The target was a thermonuclease family protein from Paracoccus, with this sequence: MPTEVAAPATPSRFDFAGQVTRVVDGDTFWINGQRSRVRVWGLDAPEIGNAGGSTATAQLAGLVSGHSVQCRMRDVDRYGRIVGQCWLPDGRDIAATMMISSGTAREYCRFSGNYYGTC

The starting nanobody, numbered sequentially rather than by an antibody scheme, was: QVQLVESGGGLVQAGGSLRLSCAASGFTVSRGLNYWYRQAPGKEREWVAAIMPGEGWTRYADSVKGRFTISRDNAKNTVYLQMNSLKPEDTAVYYCNVFLPTSSGILTTYWGQGTQVTVSA

A model of the two together, with the target as the first chain:
């Protein structure tokens, strides 16, 4: 049986928003020319250069490039990157959508605490 | 409108301490993601510390963990960087920086002009 990914409701408030200007890899993108990249909270995608990495990167780019996203600020990682839980304009959670559609990206259970229900 | 003004830099001997201040106006510091960065001569600007909006969780670059502490005083609308056990390699211009949503929610970044810290042997 395939594991179902929880589809959390769009929150009543967002902490920030921006237009995605560059996708770095399968879980990281730039918004509005920011010097700090936004890493998608709760999502673990293969790195570029590893199996599935270019596929995950292309899937995230197809999902978010050129769109405005709205985000909750969840953390700052060890590299100073903003870690955000982000939604598309149509209300889809980006991490959840990637987990469903990519075949290679999965929940980052250490940090999400099984938020998406796939751990 | 939004302004960040750093102060507290200076010359200090290795092993000493300094406290940098970043006085903010035009926004409430607890609503922003506040950073300290530094830039040594001939090097790229590097991240030092962050304090999260709201609850104020803190994060640090590996090179400063255990020696530096970021904090904020909401009553004074000021972010601090307490720097202890200073080393000559901490010599740099230190910048405060905030990521702050506008009224439309667009995340905008603001920088101070920097304060010089020089650590002598």
């Amino acid at each position: 049986m395939p594991t179902e990914v929880a589809a959390p409701a769009t929150p009543s408030r967002f902490d920030f928003a921006g237009q995605v200007t560059r996708v770095v890899d399968g879980d990281t993108f730039w918004i509005n020319g920011q010097r700090s990249r936004v890493r998608v909270w709760g999502l673990d995608a293969p790195e570029i250069g590893n199996a599935g990495g270019s596929t995950a990167t292309a899937q995230l780019a197809g999902l978010v490039s050129g769109h405005s996203v709205q985000c909750r600020m969840r953390d700052v990682d060890r590299y100073g990157r903003i870690v955000g839980q982000c939604w598309l304009p149509d209300g889809r959670d980006i991490a959840a959508t990637m987990m469903i559609s990519s075949g290679t990206a999965r929940e980052y259970c250490r940090f999400s605490g099984n938020y998406y229900g796939t751990c | 409108q939004v302004q960040l003004v750093e102060s507290g830099g200076g010359l200090v001997q290795a092993g000493g301490s300094l406290r940098l201040s970043c006085a903010a106006s035009g926004f409430t510091v607890s609503r922003g993601l506040n950073y300290w960065y530094r830039q040594a001569p001939g090097k790229e600007r590097e991240w030092v510390a962050a304090i999260m909006p709201g609850e104020g969780w803190t994060r640090y670059a590996d090179s400063v963990k255990g020696r530096f502490t970021i904090s904020r005083d909401n009553a004074k609308n000021t972010v601090y960087l307490q720097m202890n056990s200073l080393k000559p390699e901490d010599t740099a211009v230190y910048y405060c920086n905030v990521f702050l949503p506008t009224s439309s929610g667009i995340l905008t970044t603001y920088w101070g002009q920097g304060t010089q810290v020089t650590v002598s042997a």

Every structure and every effect on binding described here was computed, and none was measured.

The first step changed the binder's Leu33 to Phe and Leu107 to Ala, and was predicted to be strongly deleterious. Leu33, in CDR1, had rested on a hydrophobic patch formed by target Met73, Val76 and Ile82. Leu107, in CDR3, had lain against target Phe16 and Ile31, its backbone hydrogen-bonded to that of Ala17. The variant could not be placed reliably, so crowding at one site and a cavity at the other were both possible causes.

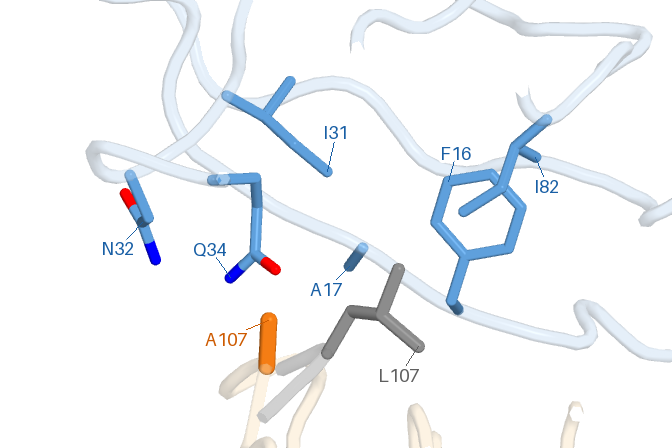
Leu107 to Ala, overlaid on the earlier pose, with the old side chain gray, the new one orange, and target residues including Phe16, Ala17 and Ile31 blue. Throughout, dashed lines are the polar contacts of just the one model drawn; only those that persist from model to model count as bonds in the text.

Next came Leu33 to Phe, Pro101 to Val and Leu107 to Phe, a combination expected to hurt badly. Pro101, in CDR3, had only grazed target Asp15, whereas both leucines had been seated on hydrophobic surfaces. Again no dependable binding mode emerged, and the starting sequence remained the working design.

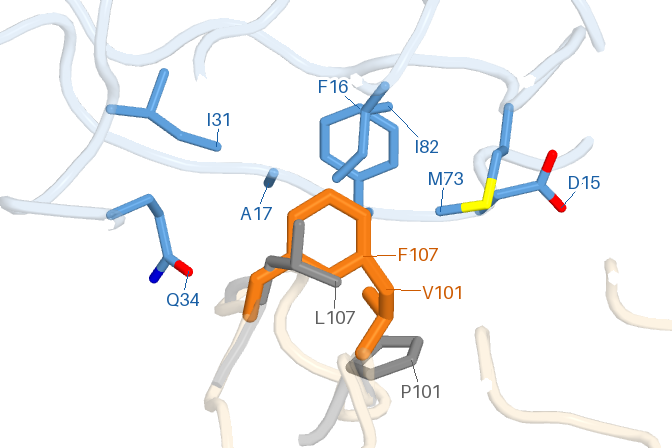
Leu107 to Phe and Pro101 to Val, overlaid on the earlier pose, near target Asp15, Phe16 and Ile31.

Thr109 to Glu, in CDR3, was predicted to be beneficial and entered the working design. The threonine had made no lasting contact, and the glutamate merely brushed target Gln34. Elsewhere, framework Trp47 gained packing against target Val76 and a hydrogen bond to the backbone of Arg78. The benefit may have come from better overall seating, since the glutamate's own contact explained little.

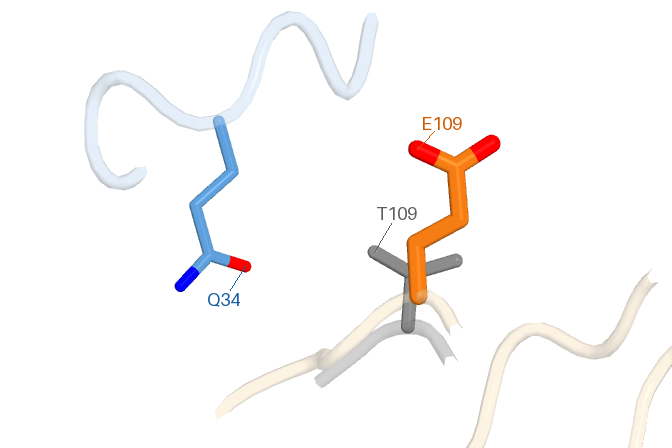
Thr109 to Glu beside target Gln34.

The fourth step combined Leu33 to Val, Met52 to Leu and Thr108 to Tyr, and the prediction was strongly deleterious. Met52, in CDR2, had lain against target Met73 and Asp75, while Thr108, in CDR3, had just reached Gln34. A shorter valine might have fallen short of the hydrophobic patch, but without a credible complex the substitutions could not be told apart. None was kept.

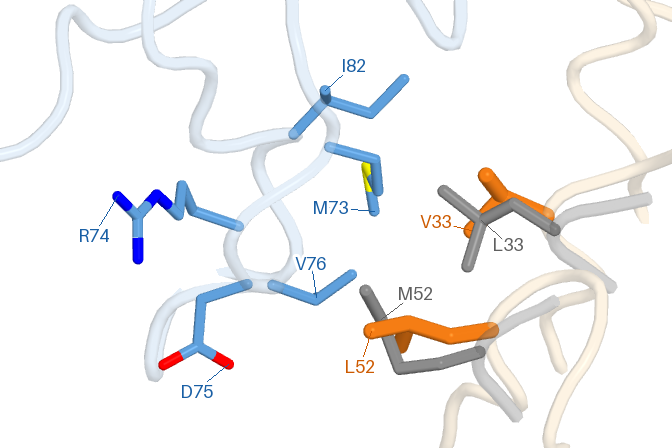
Met52 to Leu and Leu33 to Val near target Met73, Asp75, Val76 and Ile82.

Thr108 to Asn was predicted to be neutral and was not adopted. The faint contact with target Gln34 disappeared, which suggested that it had contributed little.

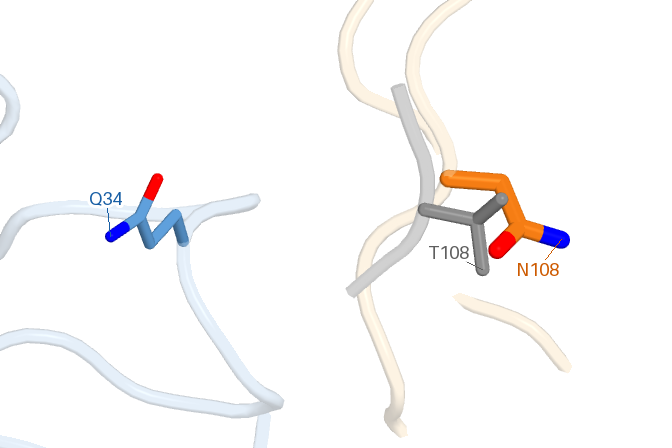
Thr108 to Asn beside target Gln34.

Then came Leu33 to Tyr, expected to hurt severely and therefore dropped. This substitution alone left the binder without a trustworthy placement. The likely lesson was one of fit: target Met73, Val76 and Ile82 accommodated a branched aliphatic side chain, but apparently not a larger, rigid ring with a polar tip.

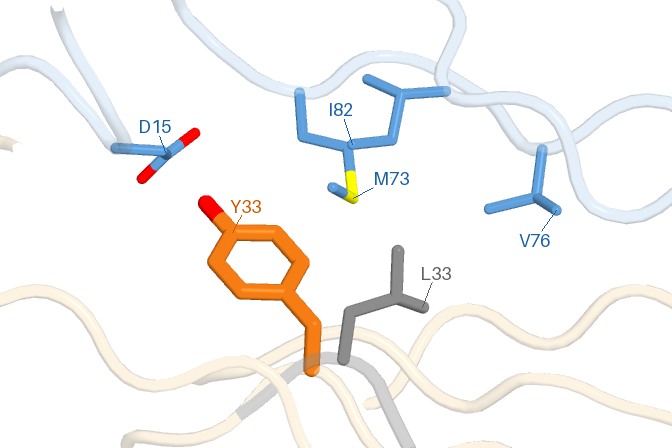
Leu33 to Tyr among target Asp15, Met73, Val76 and Ile82.

For Leu107 to Arg, the prediction was deleterious, and the leucine stayed. Arginine gave up the packing on target Phe16 and Ile31 and the backbone bond to Ala17, and only skimmed Gln34. The binder shifted, bringing its Phe99 onto target Phe16 and its Pro101 onto Asp15, while its Trp47 lost the recently gained contacts. A charged side chain seemed a poor match for this nonpolar site.

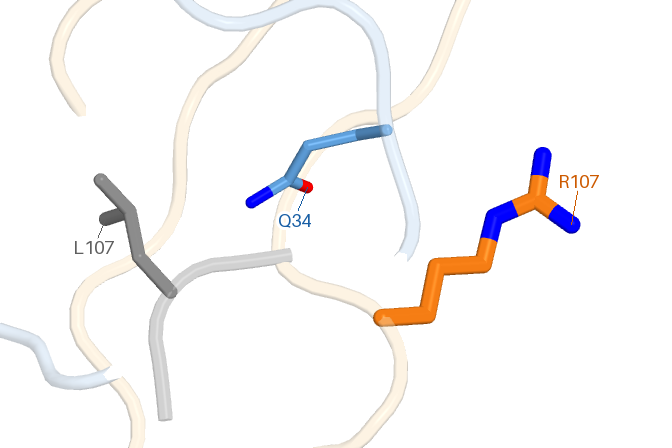
Leu107 to Arg near target Gln34, with the old binder overlaid on the new pose.

The eighth step, Trp57 to Lys in CDR2, was expected to help and was carried forward. The tryptophan had found no stable partner, but lysine donated a hydrogen bond to the backbone of target Arg74. In CDR3, Glu109 now lay against target Arg35 and formed a salt bridge with it, and Leu107 met target Gln34, although Phe99 left target Ile82. A flexible, positive donor plausibly suited a stretch offering a backbone carbonyl and the acidic Asp75.

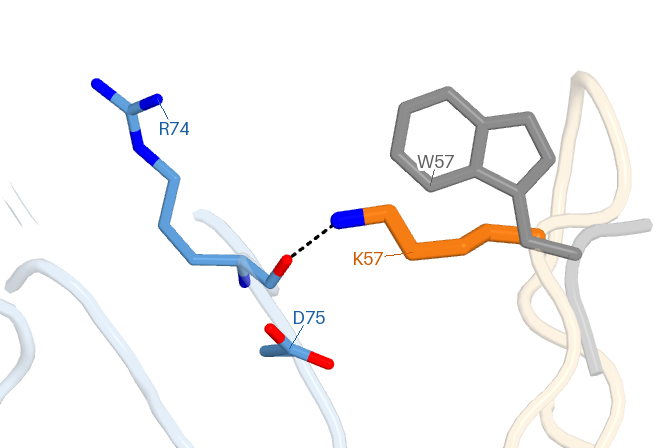
Trp57 to Lys beside target Arg74 and Asp75.

Met52 to Leu, Gly54 to Arg and Phe99 to Leu arrived together and were predicted to be beneficial. Leu52 kept methionine's contacts with target Met73, Arg74 and Asp75 and also reached Val76. Where Gly54 in CDR2 had made no steady contact, arginine formed a salt bridge with target Asp15, though close to the like charge of Arg72. Leu99 leaned on target Arg35 as phenylalanine had. Binder Tyr35 lost its packing on target Val76, as did Leu107 on Gln34. All three substitutions joined the working design, with no way to apportion credit, and Leu52 now looked an unlikely culprit in the fourth step.

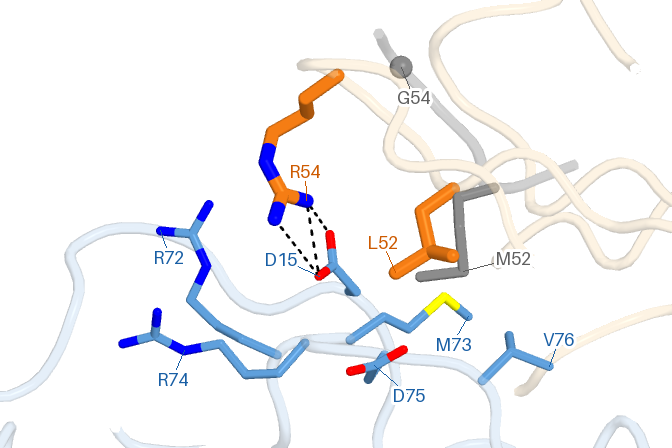
Met52 to Leu and Gly54 to Arg near target Asp15, Arg72, Met73 and Val76.

The tenth step changed Leu99 to Val and Ser104 to Thr, both in CDR3; the pair was expected to help and was retained. Their own contacts hardly explained it, as position 99 still rested on target Arg35 and position 104 still grazed Ala17. Nearby, however, binder Ile106 settled against target Asn32, and both Leu107 and Glu109 gained backbone hydrogen bonds with target Gln34. Perhaps the β-branched residues favored a loop shape that lay better along the target.

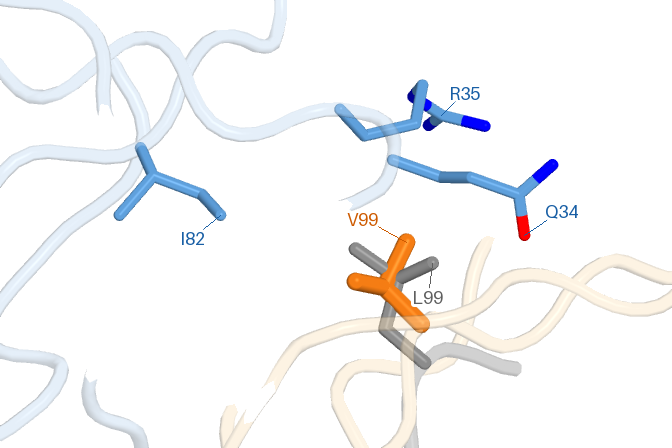
Leu99 to Val near target Gln34, Arg35 and Ile82.

Glu55 to Tyr, Gly105 to Ile and Glu109 to Tyr were predicted to be strongly deleterious as a set, and were discarded. In CDR2, position 55 lost its salt bridge to target Arg72. Isoleucine at 105 lost glycine's backbone bond to target Ala17, possibly because the loop had no room for a side chain there. Tyr109 still touched target Arg35, but without the salt bridge or the bond to Gln34. Framework Tyr37 also let go of target Arg35, and Leu52 of Met73. Removing acidic partners from the target's arginines probably accounted for part of the cost.

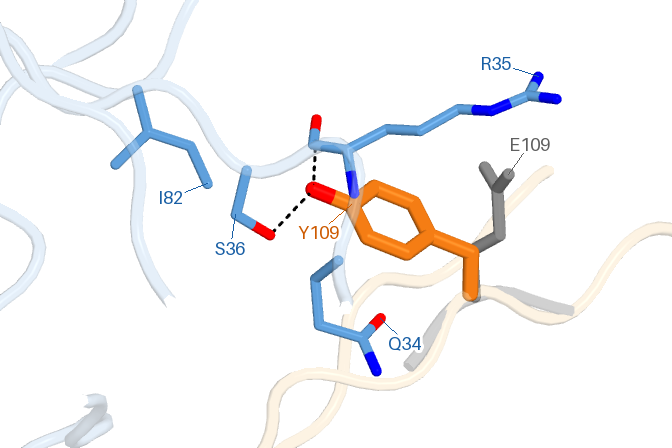
Glu109 to Tyr near target Gln34, Arg35, Ser36 and Ile82.

Thr108 to Asn then returned on the updated working design, with a neutral prediction. Either side chain only brushed target Gln34, and threonine was left in place.

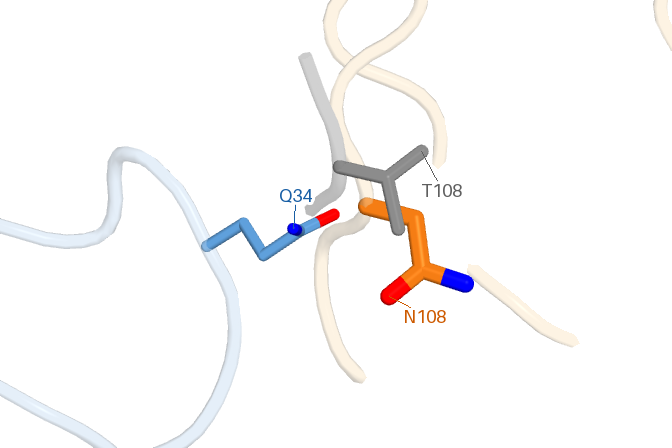
Thr108 to Asn with target Gln34.

The thirteenth step brought Lys57 to Arg, Val99 to Ser and Thr108 to Asn, together expected to hurt greatly. Lys57 had by now formed a salt bridge with target Asp75, which arginine preserved, while Asn108 drifted off Gln34. Serine lost valine's packing on target Arg35. That arginine also lost its hydrogen bond to binder Asn97 and ended up near the like charge of binder Arg45. Binder Ile106 left target Asn32, and Leu107 traded its backbone bond with Gln34 for packing. Since Asn108 alone had been neutral, the small polar residue at 99 was the leading suspect, though it was never isolated. The set was dropped.

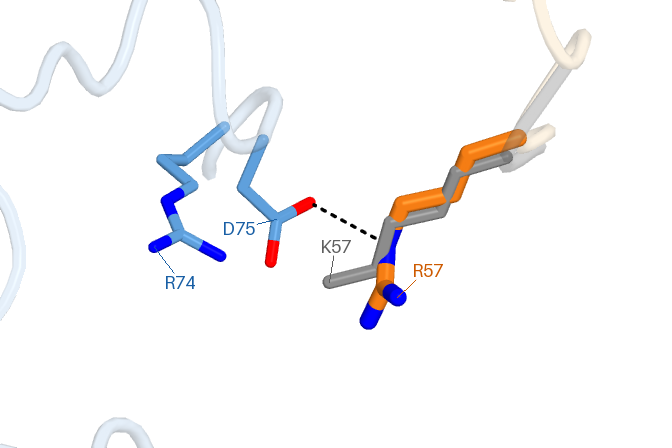
Lys57 to Arg beside target Arg74 and Asp75.

With Leu33 to Ser, Leu107 to Tyr and Thr108 to Leu, the prediction was strongly deleterious, and the working design stood. Leu33 had still covered its hydrophobic patch, Leu107 had come to rest on target Phe16 and Met73, and Thr108 had stayed at the edge of Gln34. No convincing complex was found, consistent with a need for the leucines but leaving no new contacts to interpret.

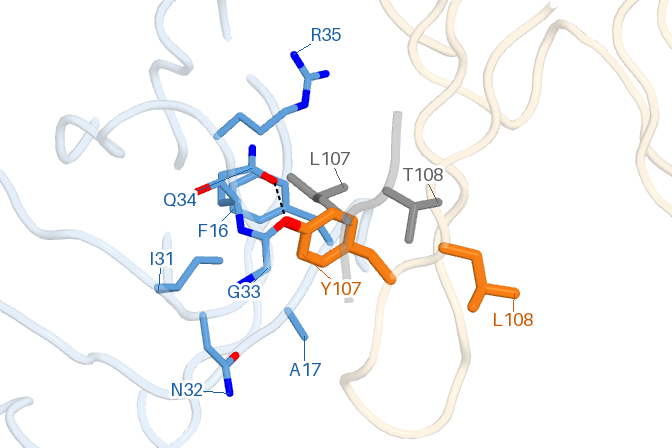
Leu107 to Tyr and Thr108 to Leu near target Phe16, Ile31, Gln34 and Arg35.

Tyr35 to Ser, in CDR1, came with Ile106 to Phe, and the pair was expected to hurt markedly. Tyrosine had lain against target Gly80 and hydrogen-bonded to its backbone; serine, presumably too short, did neither. Phe106 kept isoleucine's contact with target Asn32. Beyond those sites, target Arg35 lost its packing with binder Tyr37 and its bond to Asn97, and binder Ala50 left target Val76. The contacts pointed more toward position 35, and neither substitution was kept.

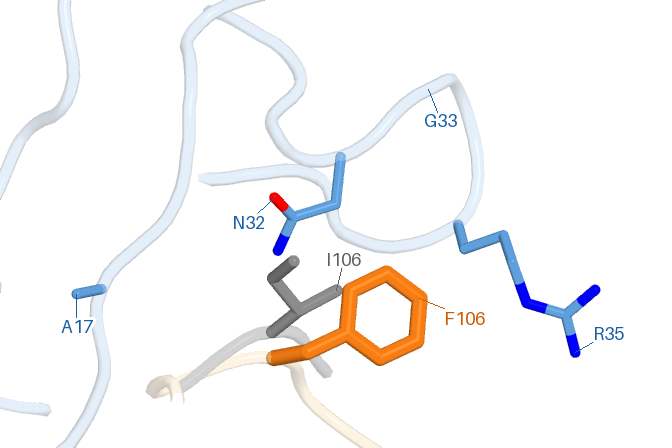
Ile106 to Phe near target Ala17, Asn32, Gly33 and Arg35.

Ser30 to Thr with Thr108 to Asn was predicted to be neutral and was not taken up. Position 30, in CDR1, had no regular partner either way, and position 108 continued to skim target Gln34. These mild exchanges apparently had little to disturb.

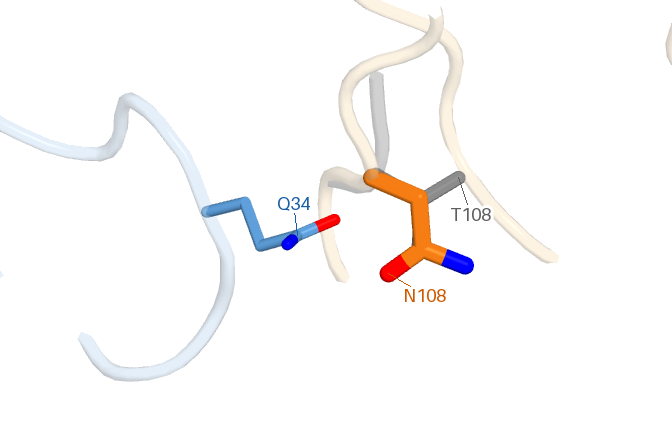
Thr108 to Asn next to target Gln34.

The next step changed Leu33 to Phe, Arg59 to Gly and Thr104 to Asn, and was predicted to be strongly deleterious. Arg59, in CDR2, had formed a salt bridge with target Asp75 and lain against Val76, whereas Thr104 had scarcely met Ala17. The variant had no reliable placement and was rejected. Losing the arginine or crowding the patch under position 33 could each have contributed.

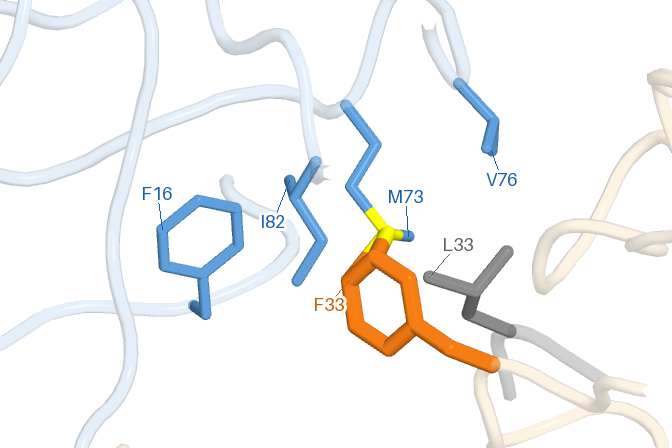
Leu33 to Phe among target Phe16, Met73, Val76 and Ile82.

The best design overall was therefore the one from the tenth step, carrying Met52 to Leu, Gly54 to Arg, Trp57 to Lys, Phe99 to Val, Ser104 to Thr and Thr109 to Glu. It was predicted to bind far better than the start, with a confidently modelled interface, and its sequence was: QVQLVESGGGLVQAGGSLRLSCAASGFTVSRGLNYWYRQAPGKEREWVAAILPREGKTRYADSVKGRFTISRDNAKNTVYLQMNSLKPEDTAVYYCNVVLPTSTGILTEYWGQGTQVTVSA

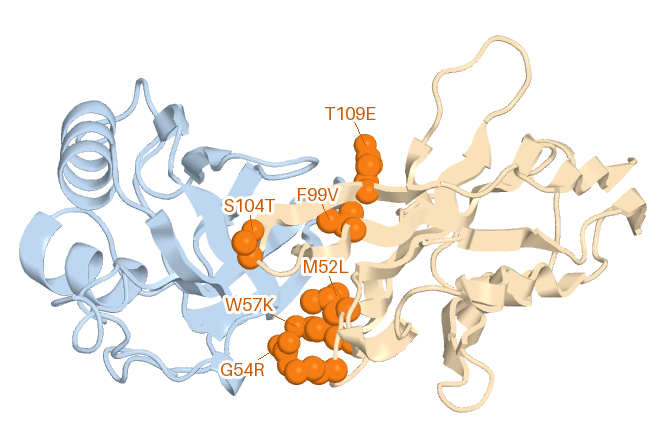
The whole final complex, with the target pale blue, the binder pale orange, and side chains that differ from the start as orange spheres.

So what did this target want from a binder? The predictions favored medium-sized aliphatic side chains on its hydrophobic surfaces: Leu33 on target Met73, Val76 and Ile82, Leu52 alongside it, and Leu107 on target Phe16 and Met73. The binder's aromatic Tyr35 and Trp47 covered the target loop from Arg78 to Gly80 and bonded to its backbone, while CDR3 made backbone bonds through Gly105 to target Ala17 and through Leu107 to Gln34.

Around that core, the predictions favored complementary charges. Binder Lys57 and Arg59 paired with target Asp75, and Arg54 with Asp15. Binder Glu55, Asp62 and Glu109 met target Arg72, Arg78 and Arg35, respectively, and Arg35 was further held by binder Tyr37, Asn97 and a nonpolar Val99.

The clearest things to avoid, each tested alone, were tyrosine at binder position 33 and arginine at 107, and every variant that replaced either leucine was predicted to bind worse. Combinations that put serine at 35 or 99, or removed salt bridges, were also disfavored. Mild polar substitutions at 30 and 108 were expected neither to help nor to hurt.